Mutations in a minibinder against a Salinimicrobium gaetbulicola acyltransferase

The target was an acyltransferase from Salinimicrobium gaetbulicola.

Target sequence: MIKRGVRLFLRYVRAIERRFSQFFISLQLEKNGSGFRCDQNVTIYEGENVKIGMNNVFNNGVIIQSCEGAKINLGDNVTLSYGVKIITGNLSVQSLDNSNKRSHISNSIKIGNNVWIGANALILPGVEIADNIIIGAGSIVNKSLSESNYIYAGNPARRIKYLKR

Starting binder sequence: MDELKKKMIEQFKIQYPDEDKNSKDPTAVRIREIVAKGELSSEDLAEAAELILIYIFKKSLGLVDN

The predicted pose of the binder on its target:
């Protein structure tokens, strides 16, 4: 009785959270295409620098960080799995010499079409990812991935296997 | 502030597509009436934005039917 009421209440709370998260995240983006799906607990920094195409999916825990005017552009049919992070900012080497003078450098990121980024993968500043790529869970992508139709994985991410269609 | 409300209307159209155009839900009907005016006053934008939030809330609770 009481447990059933609590489960029903929590289902409504989660539905509300998801729908409002999707709506408010879309308001933060510079542009998004149709078919956008977005879970709760997604964080966008400086979303006016973030454009995404059609049919993109942001799962729970995704962080998209644009800083210092860098751009993040995603194409169509991009899936960001659970906890994926896309970051454009680095602390400059000069900041090591003076802890009171923090400075950042940033590099734009571009992700093509039909890309699936596995859970908890990290996309580092300046990376460009070509079309038709799968990135394995937990991967660290620190260099551009230019060869379409492959699975990449690891830390750092390396080409693993051709995608058989 | 009015720019945010305009973006809310744009996102409503994108996320709640054409099949909701025939919805008999009073909230959806009123949103369509306001948007149909063309050039919207600040009062029109404020009403539409509020109704959009109400609609999303109703949809989340399963209270919206066609």
């Amino acid at each position: 009785m009481i447990k059933r009421g609590v489960r029903l209440f929590l289902r409504y709370v989660r539905a509300i959270e998801r729908r409002f998260s999707q709506f408010f995240i879309s308001l933060q983006l510079e542009k998004n295409g149709s078919g956008f799906r977005c879970d709760q607990n997604v964080t966008i920094y400086e979303g006016e620098n973030v454009k995404i195409g059609m049919n993109n999916v942001f799962n729970n825990g995704v962080i998209i960080q644009s800083c210092e005017g860098a751009k993040i552009n995603l194409g169509d049919n991009v899936t960001l799995s659970y906890g994926v992070k896309i970051i454009t900012g680095n602390l400059s080497v000069q900041s090591l010499d003076n802890s009171n003078k923090r400075s950042h450098i940033s590099n734009s990121i571009k992700i093509g079409n039909n890309v699936w980024i596995g859970a908890n993968a990290l996309i580092l500043p300046g990376v460009e990812i070509a079309d038709n790529i799968i990135i394995g869970a937990g991967s660290i992508v620190n260099k551009s991935l230019s060869e379409s139709n492959y699975i990449y994985a690891g830390n750092p991410a390396r080409r693993i296997k051709y995608l058989k269609r | 502030m009015d720019e945010l409300k305009k973006k809310m209307i744009e996102q409503f159209k994108i996320q709640y597509p054409d099949e909701d155009k025939n919805s008999k839900d009073p909230t959806a009907v009123r949103i369509r009436e306001i948007v149909a005016k063309g050039e919207l006053s600040s009062e029109d934008l404020a009403e539409a934005a509020e109704l959009i939030l109400i609609y999303i809330f109703k949809k989340s609770l399963g209270l919206v039917d066609n």

Every structure and effect described here came from a computed prediction of the interface, not from measurement.

1. When the binder mutations Y16E, I56V and L61I were modeled, the complex was greatly destabilized relative to the parent, here the starting design. On binder helix 4, I56 had rested against target R19, F20 and F23, and L61 against target Y12 and I16. Reshaping these side chains may have spoiled that fit, but the variant could not be placed reliably.

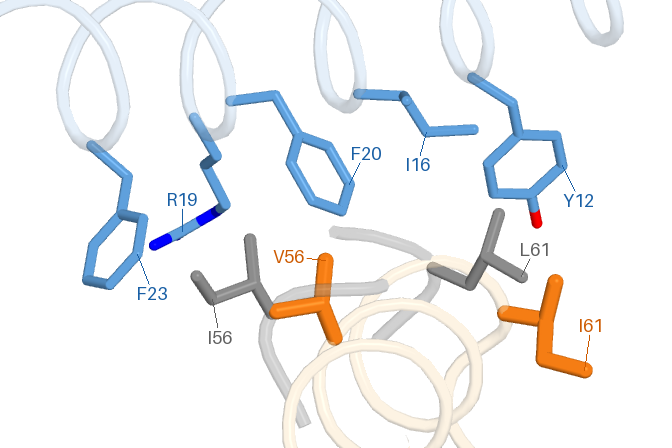
I56V and L61I laid onto the parent's pose, with old side chains gray, new ones orange, and target Y12, I16, R19, F20 and F23 blue. Dashes in these pictures mark polar contacts in a single prediction; the description keeps to bonds found in a majority of the models.

2. With K7L and I14E introduced, the predicted verdict was severe impairment. From helix 1, K7 had hydrogen-bonded to the backbone of target L27 and L29, while I14 lay against target S34. No dependable pose emerged, but a leucine side chain cannot supply those bonds.

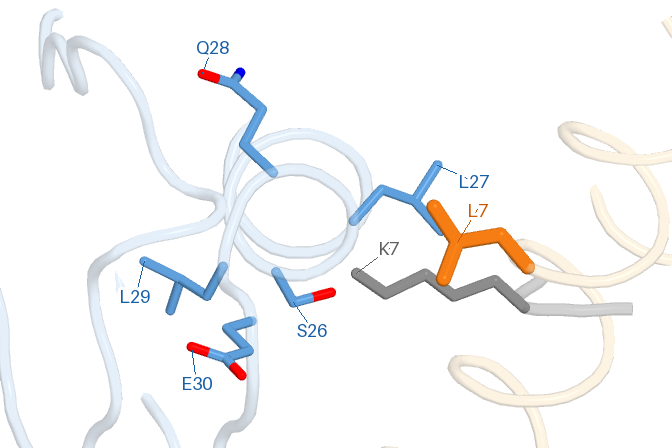
K7L beside target residues S26 to E30.

3. Introducing Q15E, S60Y and L61F gave a steep decline in predicted binding. Q15 had hydrogen-bonded to target Q22 and S26, and both S60 and L61 had touched target I16. Two aromatic rings may have crowded that spot, although the variant's placement was too uncertain to tell.

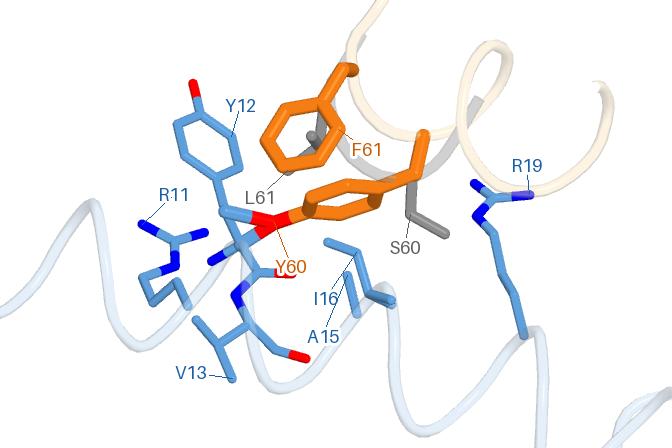
S60Y and L61F near target Y12, A15, I16 and R19.

4. After I14K and F57Y, the binder showed a large loss in predicted affinity. Y57 kept the packing against target I16 and F20, while K14 traded contact with target S34 for a hydrogen bond to the N32 backbone. Binder Q15 lost its bonds to target Q22 and S26, which perhaps outweighed the new one.

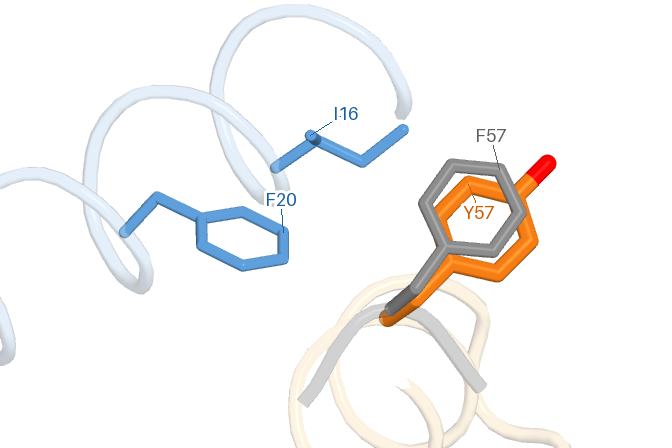
F57Y with target I16 and F20.

5. Modeling M8E, I56W and S60P strongly destabilized the complex and left no trustworthy pose. M8 had covered target F23 and L27, an unfavorable setting for a charge. Tryptophan could also have overfilled the space at position 56, and proline could have distorted helix 4.

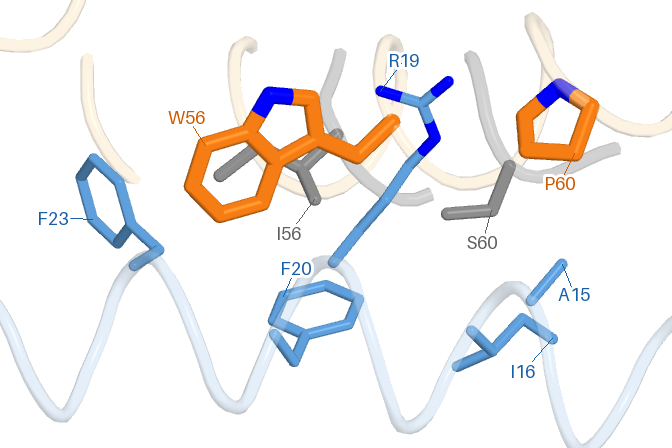
I56W and S60P laid onto the parent's pose, with target A15, I16, R19, F20 and F23.

6. For F12N, L53E and L61I, the computed verdict was much poorer binding, without a settled pose. Binder F12 had only grazed target F23, whereas L53 had sat against target F20 and F24. A carboxylate facing those rings was a plausible cause, though it was not tested alone.

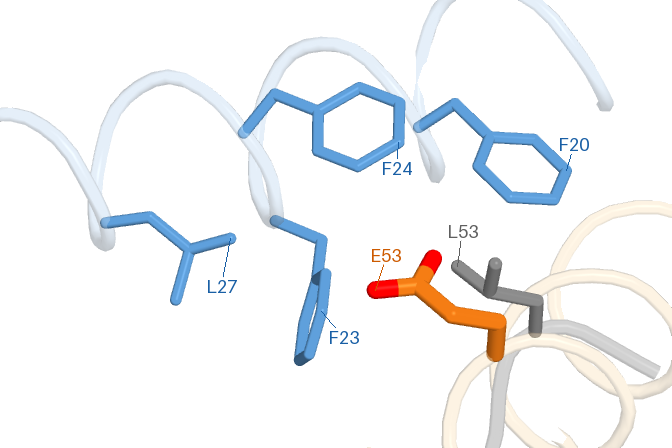
L53E laid onto the parent's pose, with target F20, F23, F24 and L27.

7. Introducing Q11R, Q15M and Y16D brought a decline in predicted binding. Binder R11 hydrogen-bonded to the backbone of target S26, L29 and E30 but gave up the glutamine's packing against F23. M15 touched target Q22 and F23 without the former hydrogen bonds, and D16 made no lasting contact. The added backbone bonds apparently did not make up for the losses.

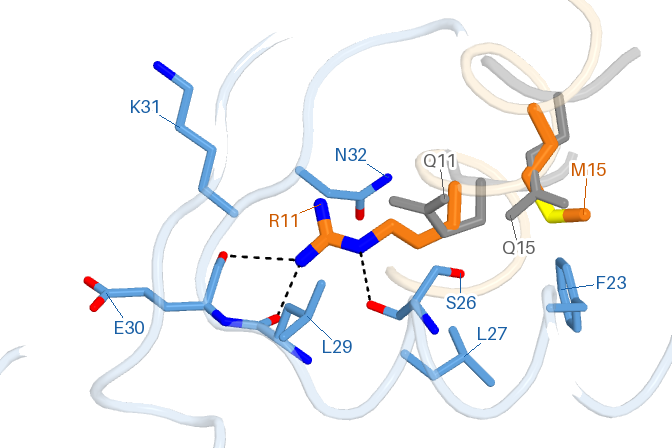
Q11R and Q15M with target F23, S26, L27, L29, E30 and N32.

8. After Q11E, A36S and I56L, predicted affinity fell far below the parent's. E11 and L56 kept the same target partners, and S36 stayed out of the interface. Binder Q15, however, left target Q22 and S26 for the G33 backbone, and binder S60 gained a bond to target R19, suggesting that even similarly sized replacements could shift the fit.

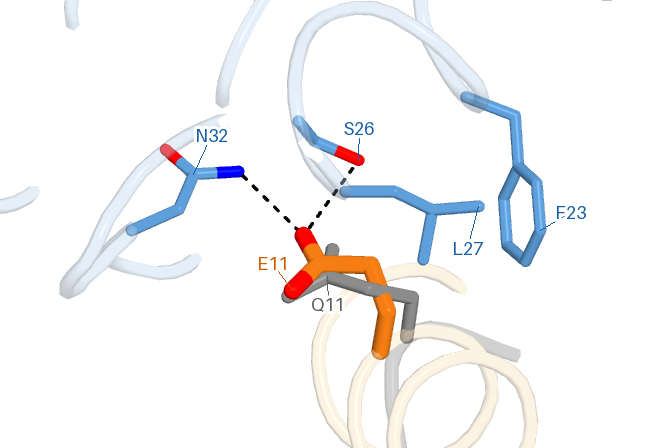
Q11E with target F23, S26, L27 and N32.

9. When K7S, L53F and L61M were modeled, the complex was heavily destabilized. S7 lost the lysine's bonds to the backbone of target L27 and L29, presumably for lack of reach. F53 retained target F20 but not F24, while M61 kept both of the leucine's partners.

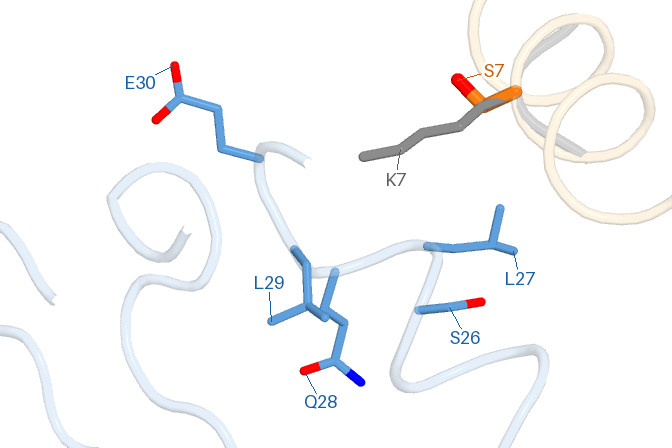
K7S beside target residues S26 to E30.

10. With V29I and K59Y, the predicted verdict was improvement, and this variant became the parent. Y59 lay against target R19, as the lysine had. An aromatic ring can stack with arginine and avoids pairing two positive charges, which may explain the gain. Binder position 29 made no stable target contact before or after, but an indirect contribution could not be excluded.

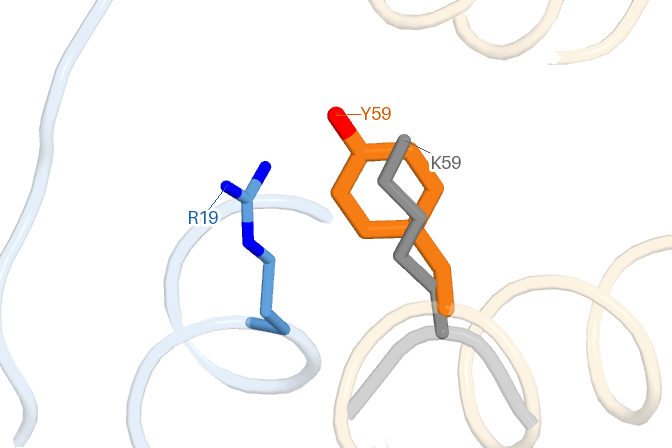
K59Y with target R19.

11. Introducing E19D, D20Y and D65E improved predicted binding, and all three were carried forward into the new parent. None of these binder positions, on helix 2 and in a loop, held a target contact before or after. Binder L53 newly reached target F23, but the contacts did not reveal which mutation helped, or how.

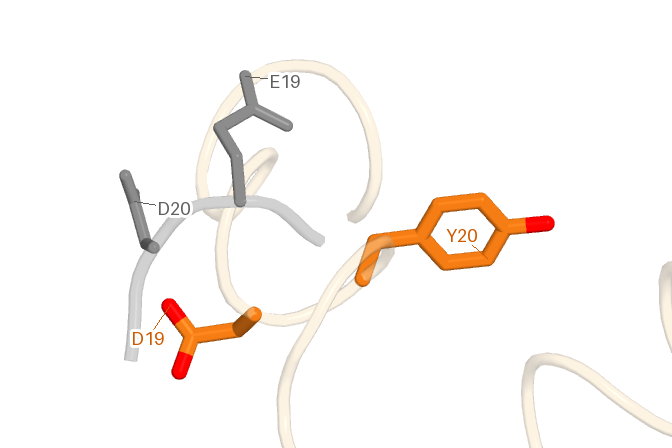
E19D and D20Y, with the earlier binder laid onto the variant's pose and no target residue close enough to draw.

12. After Q11L, Q15L and Y59D, the binder showed a large loss in predicted affinity relative to the new parent. Both leucines still touched target F23, but the glutamines' hydrogen bonds to target Q22, S26 and N32 were gone. D59 formed a salt bridge with target R19, which did not rescue the variant. This polar patch seemed to need more than hydrophobic cover.

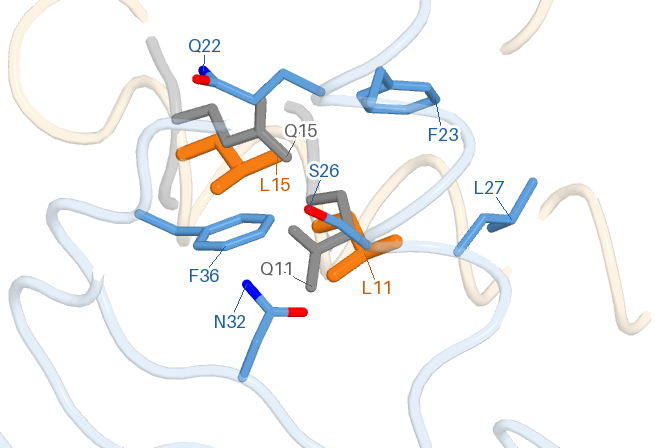
Q11L and Q15L with target Q22, F23, S26, L27 and N32.

13. Modeling I52L and L61D destabilized the complex severely, and the binder found no convincing position. I52 had contacted target F23. Aspartate at 61 was probably a poor match for target Y12 and I16, since burying its charge would mean shedding water with little in return.

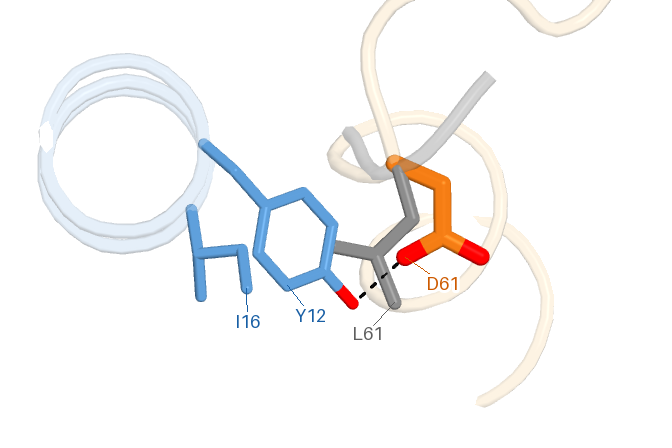
L61D with target Y12 and I16.

14. For Q11S, I52M and Y59D, the predicted verdict was major impairment. S11 still bonded to target S26 but no longer reached L27 or N32, and binder M52 and L53 both came away from target F23. The salt bridge from D59 to target R19 returned, again apparently too little to offset the losses.

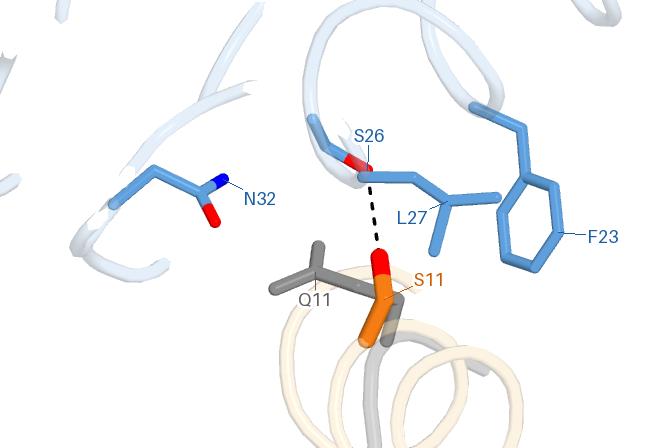
Q11S with target F23, S26, L27 and N32.

15. Introducing K7I and I56V produced a sharp drop in predicted binding, with no reliable pose. Isoleucine could not replace the lysine's bonds to the target backbone, and valine offered less surface to target R19, F20 and F23. Either could have been responsible.

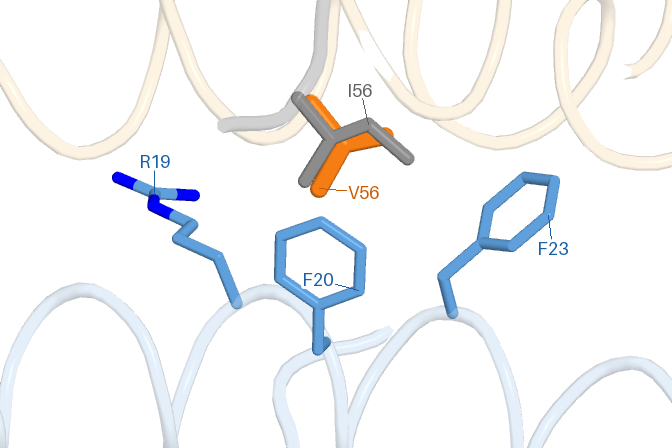
I56V with target R19, F20 and F23.

16. After K7R, Y16D and L61Y, expected affinity was far lower than the parent's. Binder Y16 had only brushed target R19, and arginine could in principle bond as K7 had. Tyrosine at 61 may have been too bulky beside target Y12 and I16, but the uncertain pose left the cause open.

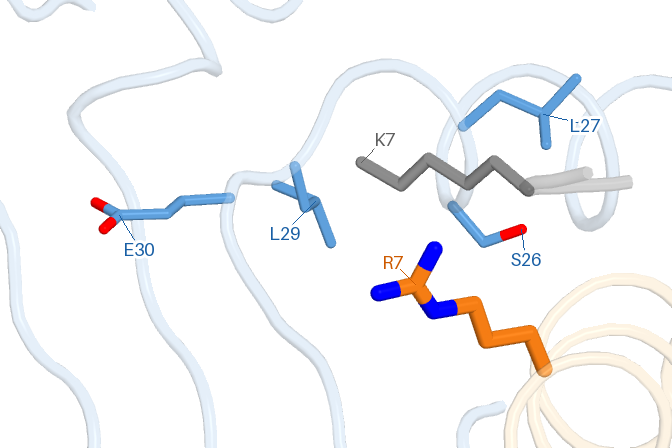
K7R laid onto the parent's pose, with target S26, L27, L29 and E30.

17. When I56M and S60D were modeled, the complex was destabilized. D60 kept contact with target I16 and added a salt bridge to R19, but M56 lost the isoleucine's packing against that arginine. Binder Q11 also lost its bond to target S26, and binder L53 its contact with target F23, so the wider fit seemed to matter more than the charge pair.

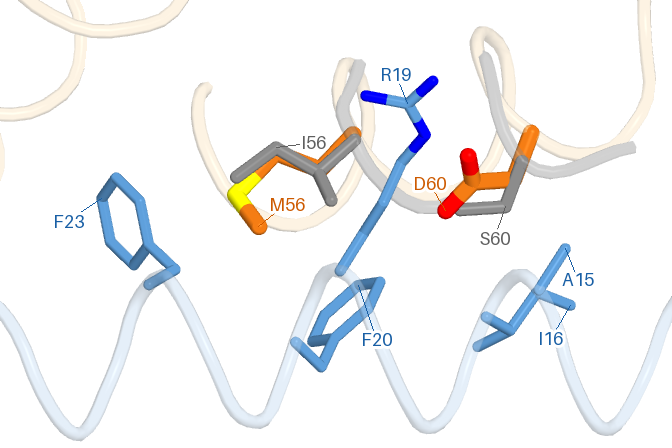
S60D and I56M with target A15, I16, R19, F20 and F23.

18. With K7R, I52V and F57Y, the computed verdict was impaired binding. R7 preserved the bonds to the backbone of target L27 and L29, V52 still met target F23, and Y57 still met target I16 and F20. The contacts did not explain the loss.

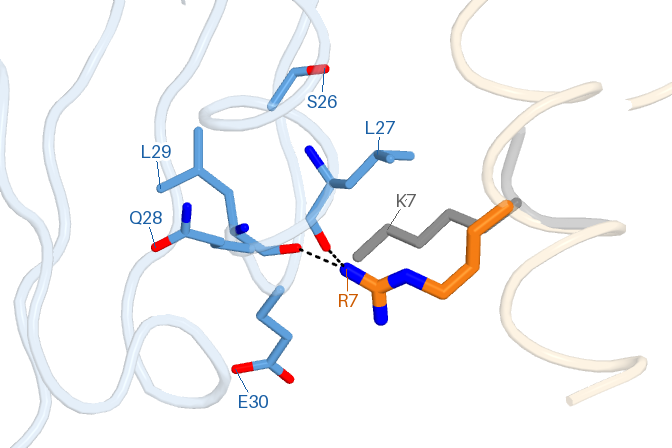
K7R beside target residues S26 to E30.

19. Introducing Y59K and S60Y led to a large decline in predicted binding. The restored K59 did not hold target R19, and Y60 moved from target I16 onto that arginine, which binder I56 no longer touched. Binder Q15 again abandoned target Q22 and S26 for the G33 backbone. The ring thus seemed better suited to position 59 than to 60.

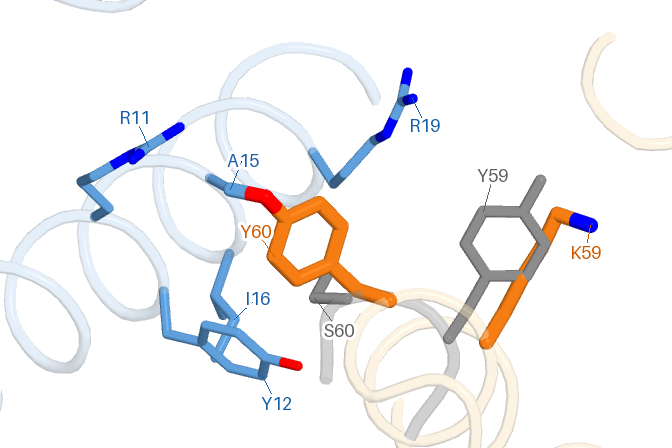
S60Y and Y59K with target Y12, A15, I16 and R19.

The best design was variant 11, which carried E19D, D20Y, V29I, K59Y and D65E and was predicted to bind far better than the start, with a confidently modeled interface.

Final binder sequence: MDELKKKMIEQFKIQYPDDYKNSKDPTAIRIREIVAKGELSSEDLAEAAELILIYIFKYSLGLVEN

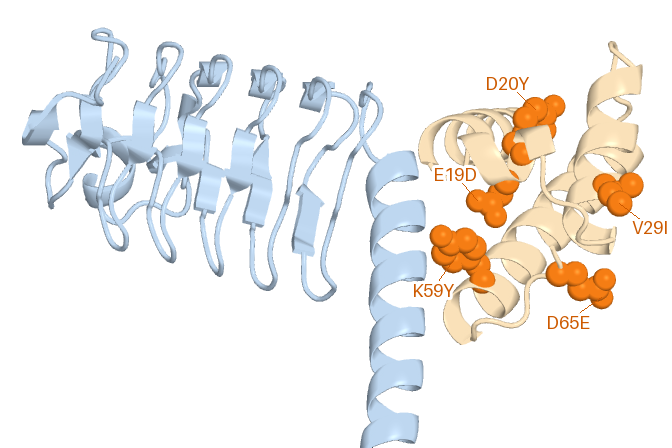
The final complex, with the target pale blue, the binder pale orange and side chains that differ from the start as orange spheres.

Taken together, the predictions favored close nonpolar packing along the target's helical face. Binder I52, L53, I56, F57 and L61 covered target Y12, I16, F20, F23 and F24, while binder L4 and M8 covered target L27, with M8 also reaching F23. A small serine at binder position 60 suited target I16, and tyrosine at 59 appeared to suit target R19. On helix 1, the predictions favored long hydrogen-bonding side chains: K7 for the backbone of target L27 and L29, Q11 for target S26 and N32, and Q15 for target Q22 and S26, with binder I14 resting against target S34.

The predictions disfavored variants that shortened those polar side chains or made them hydrophobic, put acids against the nonpolar face, or placed rings at binder positions 60 and 61. Salt bridges to target R19 never compensated for the accompanying changes, and even conservative swaps among the packing residues appeared only in poorer variants. Because mutations always came in groups, these preferences remained inferences, but both predicted gains left the nonpolar and hydrogen-bonding anchors unmutated.